# Designing a minibinder for a helix-turn-helix regulator

How can a small helical protein cover a surface that mixes nonpolar side chains with charged and hydrogen-bonding groups? Burying nonpolar surface is generally favorable, but a polar group that loses its water needs a new partner. The target here, a helix-turn-helix transcriptional regulator from Fastidiosibacteraceae, poses this problem across a site made of helices and loops.

Target sequence: MSISKNKLSAAQAISEITGHLYFGDMVKSLRMCDNISQAEMARSIGISRQYLCNIESGERKADVELALKFAEYLKHPKEFFISRLLEDQLYTAGLDYTITLKAS

Starting binder sequence: MSEEEILEKIKELAIEVENLAKELESGELTEESIEKLKDKIYEVSDEVPEDNPDFKWILKYLLYRLKQIYQDFKKKQ

Predicted structure:
Amino acid sequence: MSISKNKLSAAQAISEITGHLYFGDMVKSLRMCDNISQAEMARSIGISRQYLCNIESGERKADVELALKFAEYLKHPKEFFISRLLEDQLYTAGLDYTITLKAS
Amino acid sequence: MSEEEILEKIKELAIEVENLAKELESGELTEESIEKLKDKIYEVSDEVPEDNPDFKWILKYLLYRLKQIYQDFKKKQ
Repeated sequence: MSISKNKLSAAQAISEITGHLYFGDMVKSLRMCDNISQAEMARSIGISRQYLCNIESGERKADVELALKFAEYLKHPKEFFISRLLEDQLYTAGLDYTITLKAS
Repeated sequence: MSEEEILEKIKELAIEVENLAKELESGELTEESIEKLKDKIYEVSDEVPEDNPDFKWILKYLLYRLKQIYQDFKKKQ
């Protein structure tokens, strides 16, 4: 795993315009653009709809295992999803870092 | 198109989305403005030259924001 402050993700680059883009915002936006209901996605992943709702709102934090299930369901690269999860966690801790994951 | 050029277009789109949100608040928003910006977001999405999840998800985020603005606009009708 490498951490870099010199290259911003697209989300970080527009954050001065939109505010910080949380991991839950990413999950919600990808789900909604595919016209998938919370109930359908939650059922497919094996969690409650309320749990997914709380993740999307930021009231509850996803762990790595859940983020991997999200990536698989939404058909996005798992390394990308985990990078965004970790960046969001660092942001809430007051650290503005970019994370790029490499498979080993 | 280079990644820097695409990122600059994404920044412009983000500014436009925020401007439409302000127009919704002020009552100046039109359905035409929303549709025009939706088309611009799709145009930029089509110009991403390689599979780039970073740019693709941000463009989907902007479409999601625009969908919310449209839903709120319709509620005020």

Each step makes one substitution in the working design, the best binder so far. Every structure described, and every gain, loss or lack of change, is a computational estimate rather than a measurement.

## Step 1: Tyrosine in place of Pro53

Pro53, in the binder's third helix, rests against target Pro77 and Phe80. What does a large aromatic ring do here?

Result: The design is predicted to bind far better, and Tyr53 enters the working design. Tyrosine keeps both partners and adds target His76, although binder Glu18 loses contact with target Ile17, and binder Asp54 with target Phe80. The ring probably covers this patch more fully than the compact proline can.

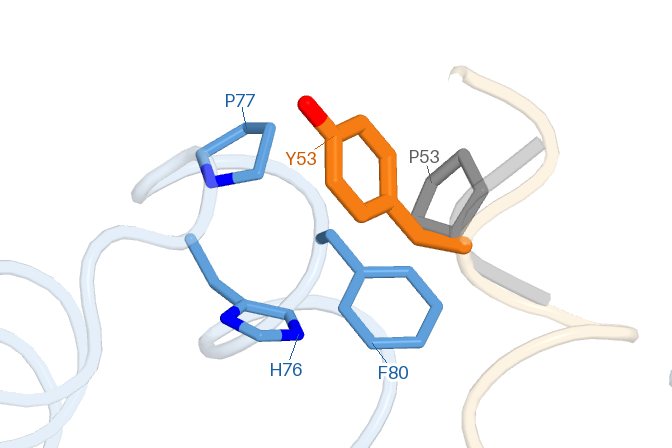
Tyrosine (orange) in place of Pro53 (gray), with target His76, Pro77 and Phe80 (blue). These views use one predicted model apiece and draw its polar contacts as dashes; a bond that most other predictions lack is treated as absent in the text.

## Step 2: Alanine in place of Tyr64

Further along that helix, Tyr64 hydrogen-bonds to target Lys28 and lies against both that lysine and Met32. What happens when only a methyl group remains?

Result: Computed binding goes up, and Ala64 is carried forward. The hydrogen bond is gone, and alanine sits against target Ser29 and Met32. A small side chain may let the helix settle more comfortably onto the target.

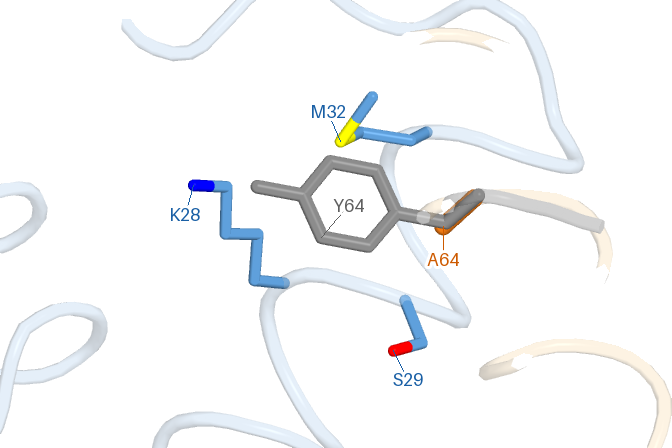
Alanine in place of Tyr64, with target Lys28, Ser29 and Met32.

## Step 3: Valine in place of Asp54

Binder Asp54 touches target Ser9 and Ala10 and hydrogen-bonds to the backbone of Ala10. How does a nonpolar side chain compare?

Result: This variant comes out far behind in the prediction, so Asp54 stays. Valine meets target Phe80 instead, and other contacts shift: binder Leu7 and Lys11 leave target Ala13, and binder Tyr53 leaves target His76. New contacts with target Ile14 and Arg84 do not compensate. The lost hydrogen bond probably helps to position the binder.

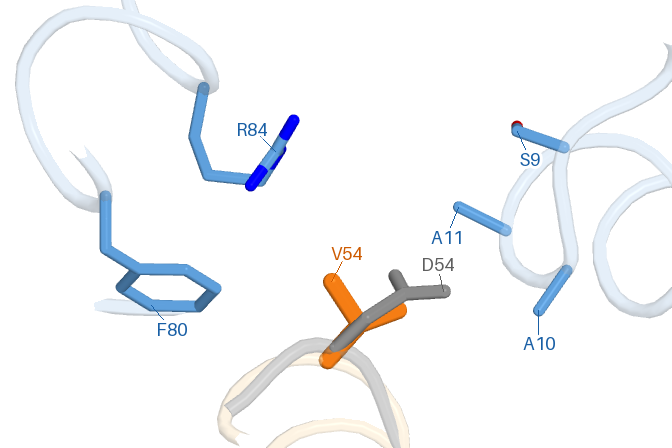
Valine in place of Asp54, with target Ser9, Ala10, Ala11, Phe80 and Arg84.

## Step 4: Tryptophan in place of Ala64

Binder Ala64 sits against target Ser29 and Met32. What follows from putting the largest side chain here?

Result: Computed binding goes down sharply, and Ala64 is kept. Tryptophan reaches target Lys28 and Met32, but binder Lys67 loses its hydrogen bonds to the target's Asn35 and Met32 backbone. With both tyrosine and tryptophan trailing alanine, a likely explanation is that bulk holds this part of the helix away from the target.

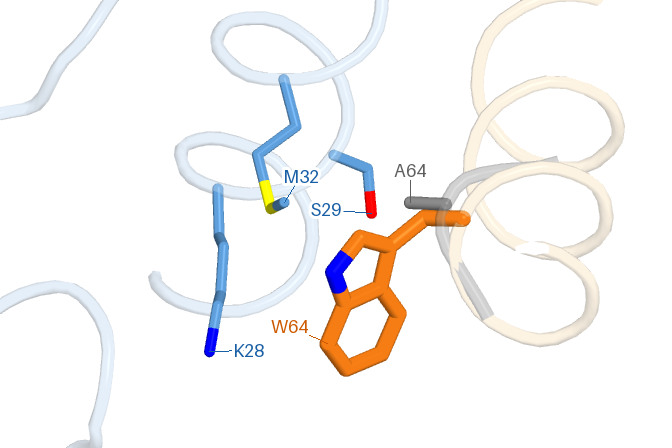
Tryptophan in place of Ala64, with target Lys28, Ser29 and Met32.

## Step 5: Threonine in place of Asp54

Binder Asp54 lies by target Ser9 and bonds to the backbone of target Ala10. How does a hydroxyl group compare with its carboxylate?

Result: The design is predicted to bind far worse, and Asp54 remains. Threonine only grazes target Ala10, Ala11, Phe80 and Arg84 and makes no backbone hydrogen bond, while binder Lys11 shifts from target Ala13 to Ile14. Polarity alone seems insufficient. Threonine and valine both lack the charge and branch near the backbone, so either feature could contribute.

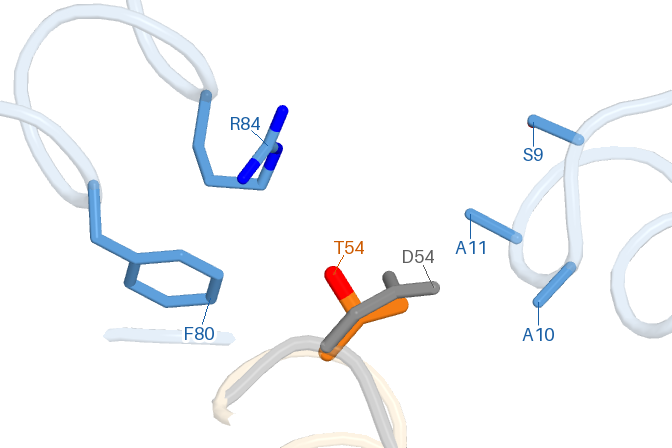
Threonine in place of Asp54, with target Ser9, Ala10, Ala11, Phe80 and Arg84.

## Step 6: Glutamate in place of Ile15

Ile15, in the binder's first helix, makes a nonpolar contact with target Ile17. What does a charge do here?

Result: Computed binding is about the same, and the working design keeps Ile15. Glutamate also touches target Ile17, perhaps through its methylene groups while the charged tip stays in water.

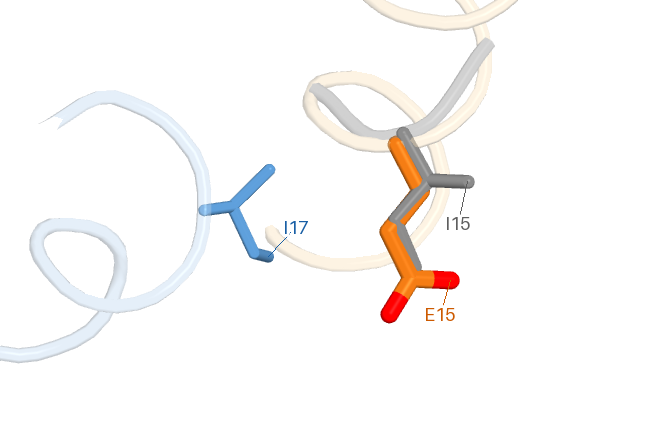
Glutamate in place of Ile15, with target Ile17.

## Step 7: Glutamate in place of Gln68

Gln68, in the binder's third helix, has no lasting contact with the target. What changes when its amide becomes a carboxylate?

Result: The two designs come out level in the prediction, so Gln68 stays. Glutamate forms a salt bridge with target Lys28 and touches target Met32. The cost of taking water from the two charges may cancel their attraction.

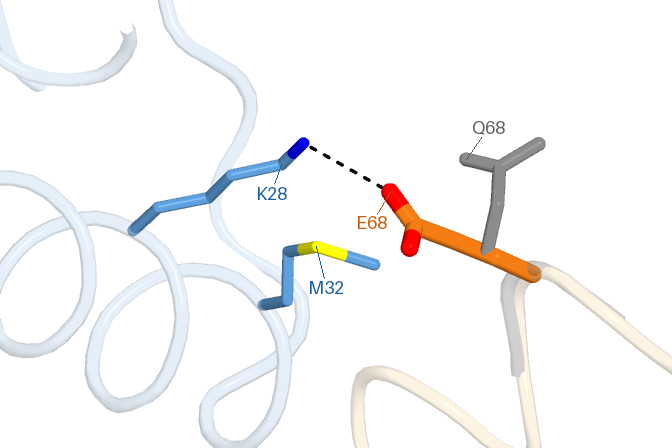
Glutamate in place of Gln68, with target Lys28 and Met32.

## Step 8: Glutamate in place of Lys11

Lys11, in the binder's first helix, lies across target Ala13 and Ile17. Does reversing its charge matter?

Result: The variant is predicted to bind about equally well and is not adopted. Glutamate only brushes target Ala13, Ile14 and Ile17. These neighbors are uncharged, which may explain why the sign makes so little difference.

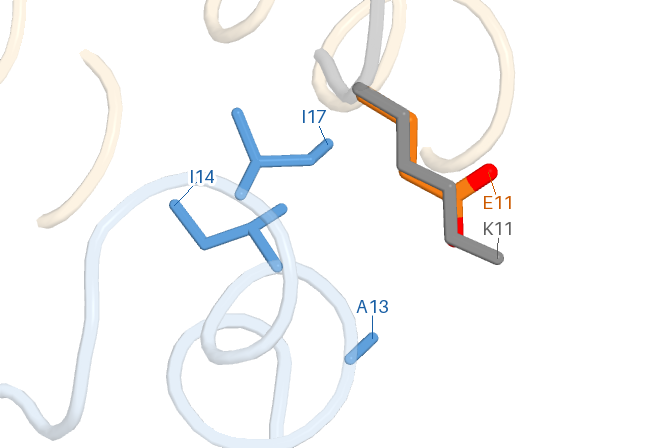
Glutamate in place of Lys11, with target Ala13, Ile14 and Ile17.

## Step 9: Glutamine in place of Glu3

Near the start of the binder, Glu3 forms a salt bridge with target Lys7. What is the effect of neutralizing it?

Result: Computed binding holds steady, and Glu3 is retained. Glutamine finds no stable partner on the target, which suggests that the salt bridge contributes little overall.

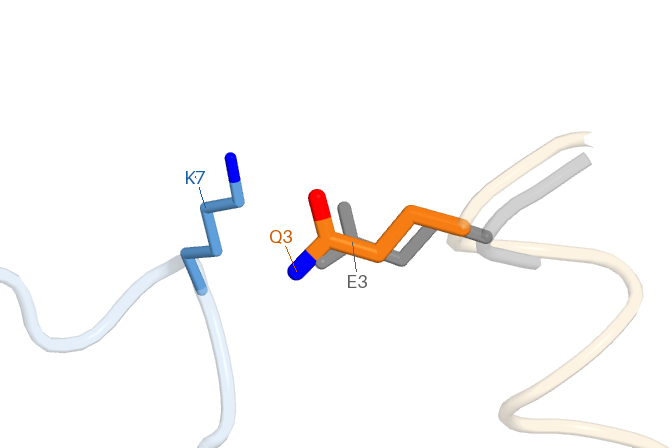
Glutamine in place of Glu3, with target Lys7.

## Step 10: Tyrosine in place of Lys11

Binder Lys11 meets target Ala13 and Ile17 with a flexible chain. How does a ring bearing a hydroxyl group fare?

Result: The prediction is essentially a tie, and Lys11 stays. Tyrosine keeps both contacts, adds target Ile14 and Glu16, and hydrogen-bonds to that glutamate. Binder Ala14 and Glu18 also pick up target Ile14 and Ile17, respectively. These added contacts do not explain the flat outcome.

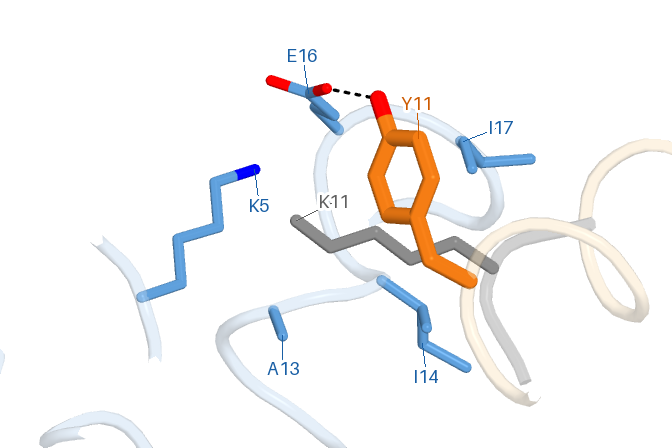
Tyrosine in place of Lys11, with target Lys5, Ala13, Ile14, Glu16 and Ile17.

## Step 11: Methionine in place of Leu7

Leu7, in the binder's first helix, covers target Ala10 and Ala13. Does an unbranched side chain behave differently?

Result: Computed binding is effectively unchanged, so Leu7 remains. Methionine covers the same two alanines, and their methyl groups seem to accept either nonpolar shape.

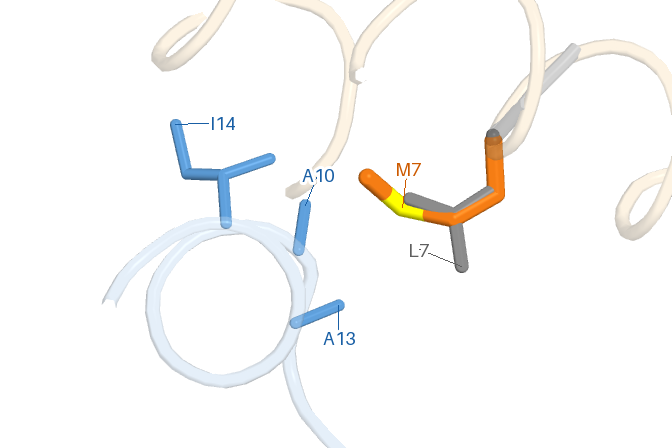
Methionine in place of Leu7, with target Ala10, Ala13 and Ile14.

## Step 12: Valine in place of Ile58

Ile58, in the binder's third helix, nestles against target Ala10, Ala11 and Ile14. What does removing one carbon do?

Result: The design is predicted to bind about as well, and Ile58 is kept. Valine holds all three contacts, while binder Ala14, Trp57 and Tyr61 gain target Ile14, Ala11 and Asp25, respectively. Small adjustments nearby may make up for the lost volume.

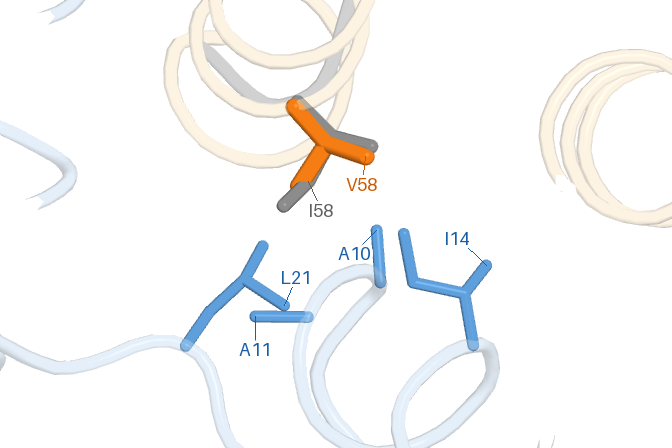
Valine in place of Ile58, with target Ala10, Ala11, Ile14 and Leu21.

## Step 13: Methionine in place of Glu18

Glu18, in the binder's first helix, only skims target Ile17. What happens if this isoleucine has a nonpolar neighbor instead?

Result: Neither design comes out ahead in the prediction, and Glu18 stays. Methionine makes the same glancing contact, while binder Lys67 gains packing against target Met32. Position 18 is probably too peripheral for its chemistry to count for much.

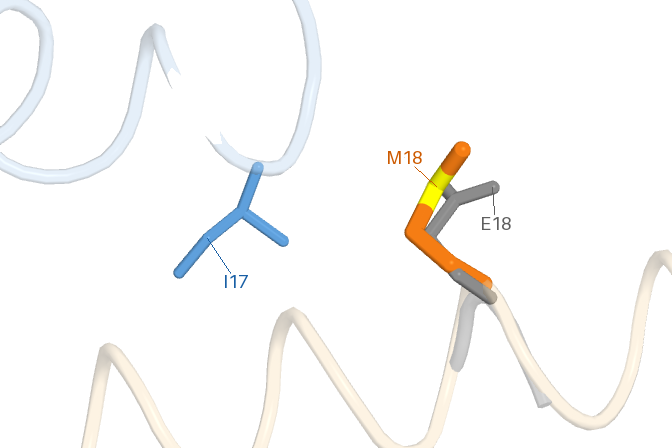
Methionine in place of Glu18, with target Ile17.

## Step 14: Isoleucine in place of Leu63

Leu63, in the binder's third helix, is just within reach of target Cys33. Does moving its branch point matter?

Result: Computed binding stays about where it was, and Leu63 is retained. Isoleucine makes fuller contact with the cysteine, but the added burial is presumably too small to register.

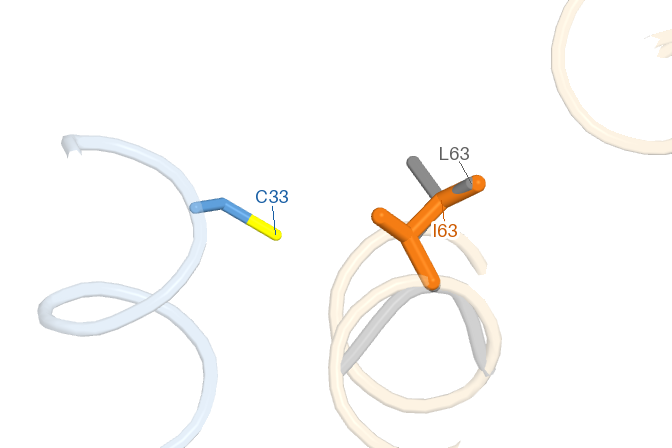
Isoleucine in place of Leu63, with target Cys33.

## Step 15: Tryptophan in place of Tyr53

Binder Tyr53 spans target His76, Pro77 and Phe80. How does a double ring compare?

Result: The designs come out even in the prediction, so Tyr53 stays. Tryptophan touches the same three residues, suggesting that either aromatic suits the patch and that tyrosine already covers the useful surface.

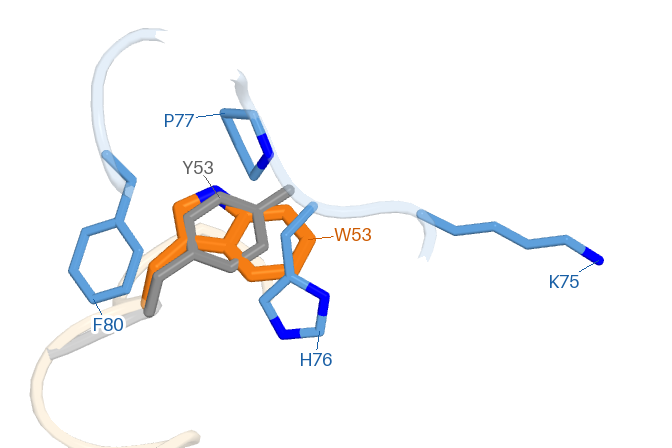
Tryptophan in place of Tyr53, with target Lys75, His76, Pro77 and Phe80.

## Step 16: Serine in place of Glu18

Binder Glu18 has only a marginal contact with target Ile17. What does a short, neutral side chain do here?

Result: Computed binding shows no real change, and Glu18 remains. Serine has no consistent contact with the target. Three quite different side chains behave alike, which fits a position that contributes little.

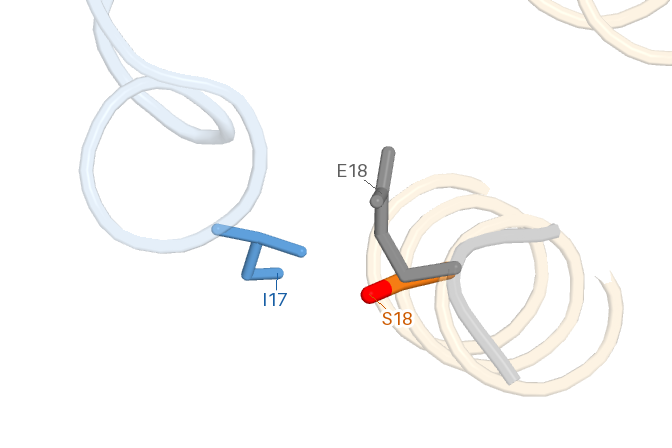
Serine in place of Glu18, with target Ile17.

## Step 17: Tryptophan in place of Lys11

Binder Lys11 runs alongside target Ala13 and Ile17. What does a broad indole ring do on this nonpolar surface?

Result: The variant is predicted to bind much as before, and Lys11 is kept. Tryptophan adds target Ile14 to those contacts, binder Ala14 also reaches that isoleucine, and binder Lys67 leans on target Met32. As with tyrosine, more contact brings no computed benefit, for reasons the contacts leave open.

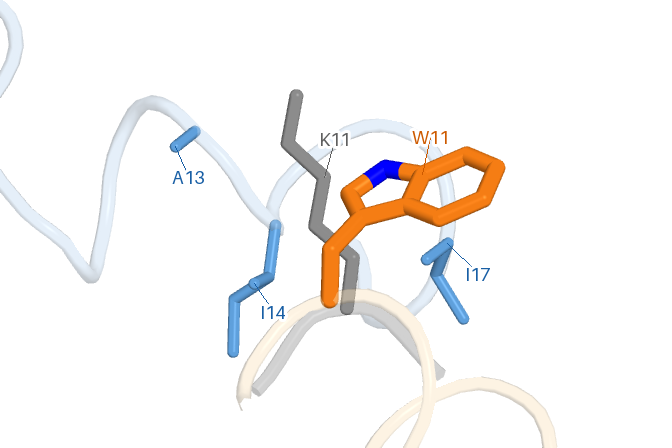
Tryptophan in place of Lys11, with target Ala13, Ile14 and Ile17.

## Step 18: Tyrosine in place of Lys60

Lys60, in the binder's third helix, lies against target Leu30 and Cys33. How does an aromatic ring fare against this pair?

Result: Computed binding goes down, so Lys60 stays. Tyrosine touches the same two residues, so the contacts offer no explanation. Lysine's flexibility or its charge may matter, but this substitution cannot separate them.

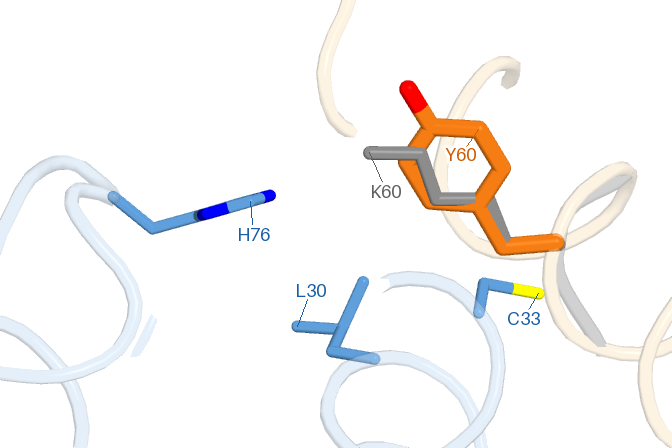
Tyrosine in place of Lys60, with target Leu30, Cys33 and His76.

## The final design

The best design overall carries tyrosine in place of Pro53 and alanine in place of Tyr64. It is predicted to bind far better than the starting binder, and its interface is modelled with confidence.

Final binder sequence: MSEEEILEKIKELAIEVENLAKELESGELTEESIEKLKDKIYEVSDEVPEDNYDFKWILKYLLARLKQIYQDFKKKQ

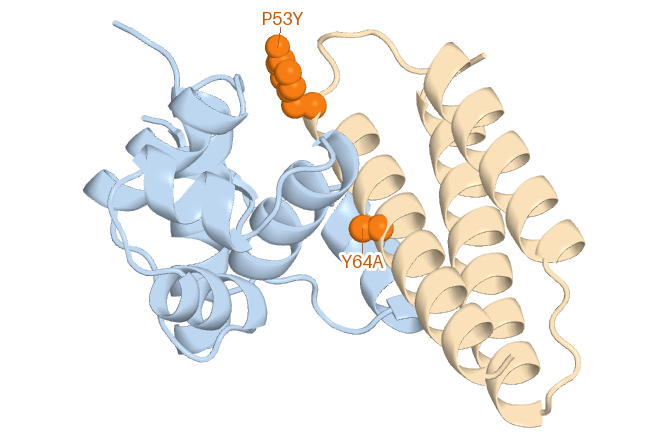
The whole final complex, with the target in pale blue, the binder in pale orange, and binder Tyr53 and Ala64 as orange spheres.

## What this target wants from a binder

The predictions put the decisive positions on the binder's third helix. They favor tyrosine or tryptophan at 53, over target His76, Pro77 and Phe80, and aspartate at 54, hydrogen-bonded to the backbone of target Ala10. They also favor a small residue, alanine, at 64 beside target Ser29 and Met32, and lysine over tyrosine at 60.

Binder Phe55, Trp57, Ile58 and Tyr61 supply nonpolar contact in the model, and binder Lys67 adds hydrogen bonds. Of these, only position 58 is varied, and it accepts valine. The tested positions on the first helix tolerate their substitutions, as do 63 and 68, and neither adding nor removing a peripheral salt bridge appreciably moves computed binding.

The predictions argue against valine or threonine at 54, large aromatics at 64 and tyrosine at 60. An aromatic ring helps at 53, makes no difference at 11 and hurts at 60 and 64, so what they favor is a side chain matched to its particular patch of the target.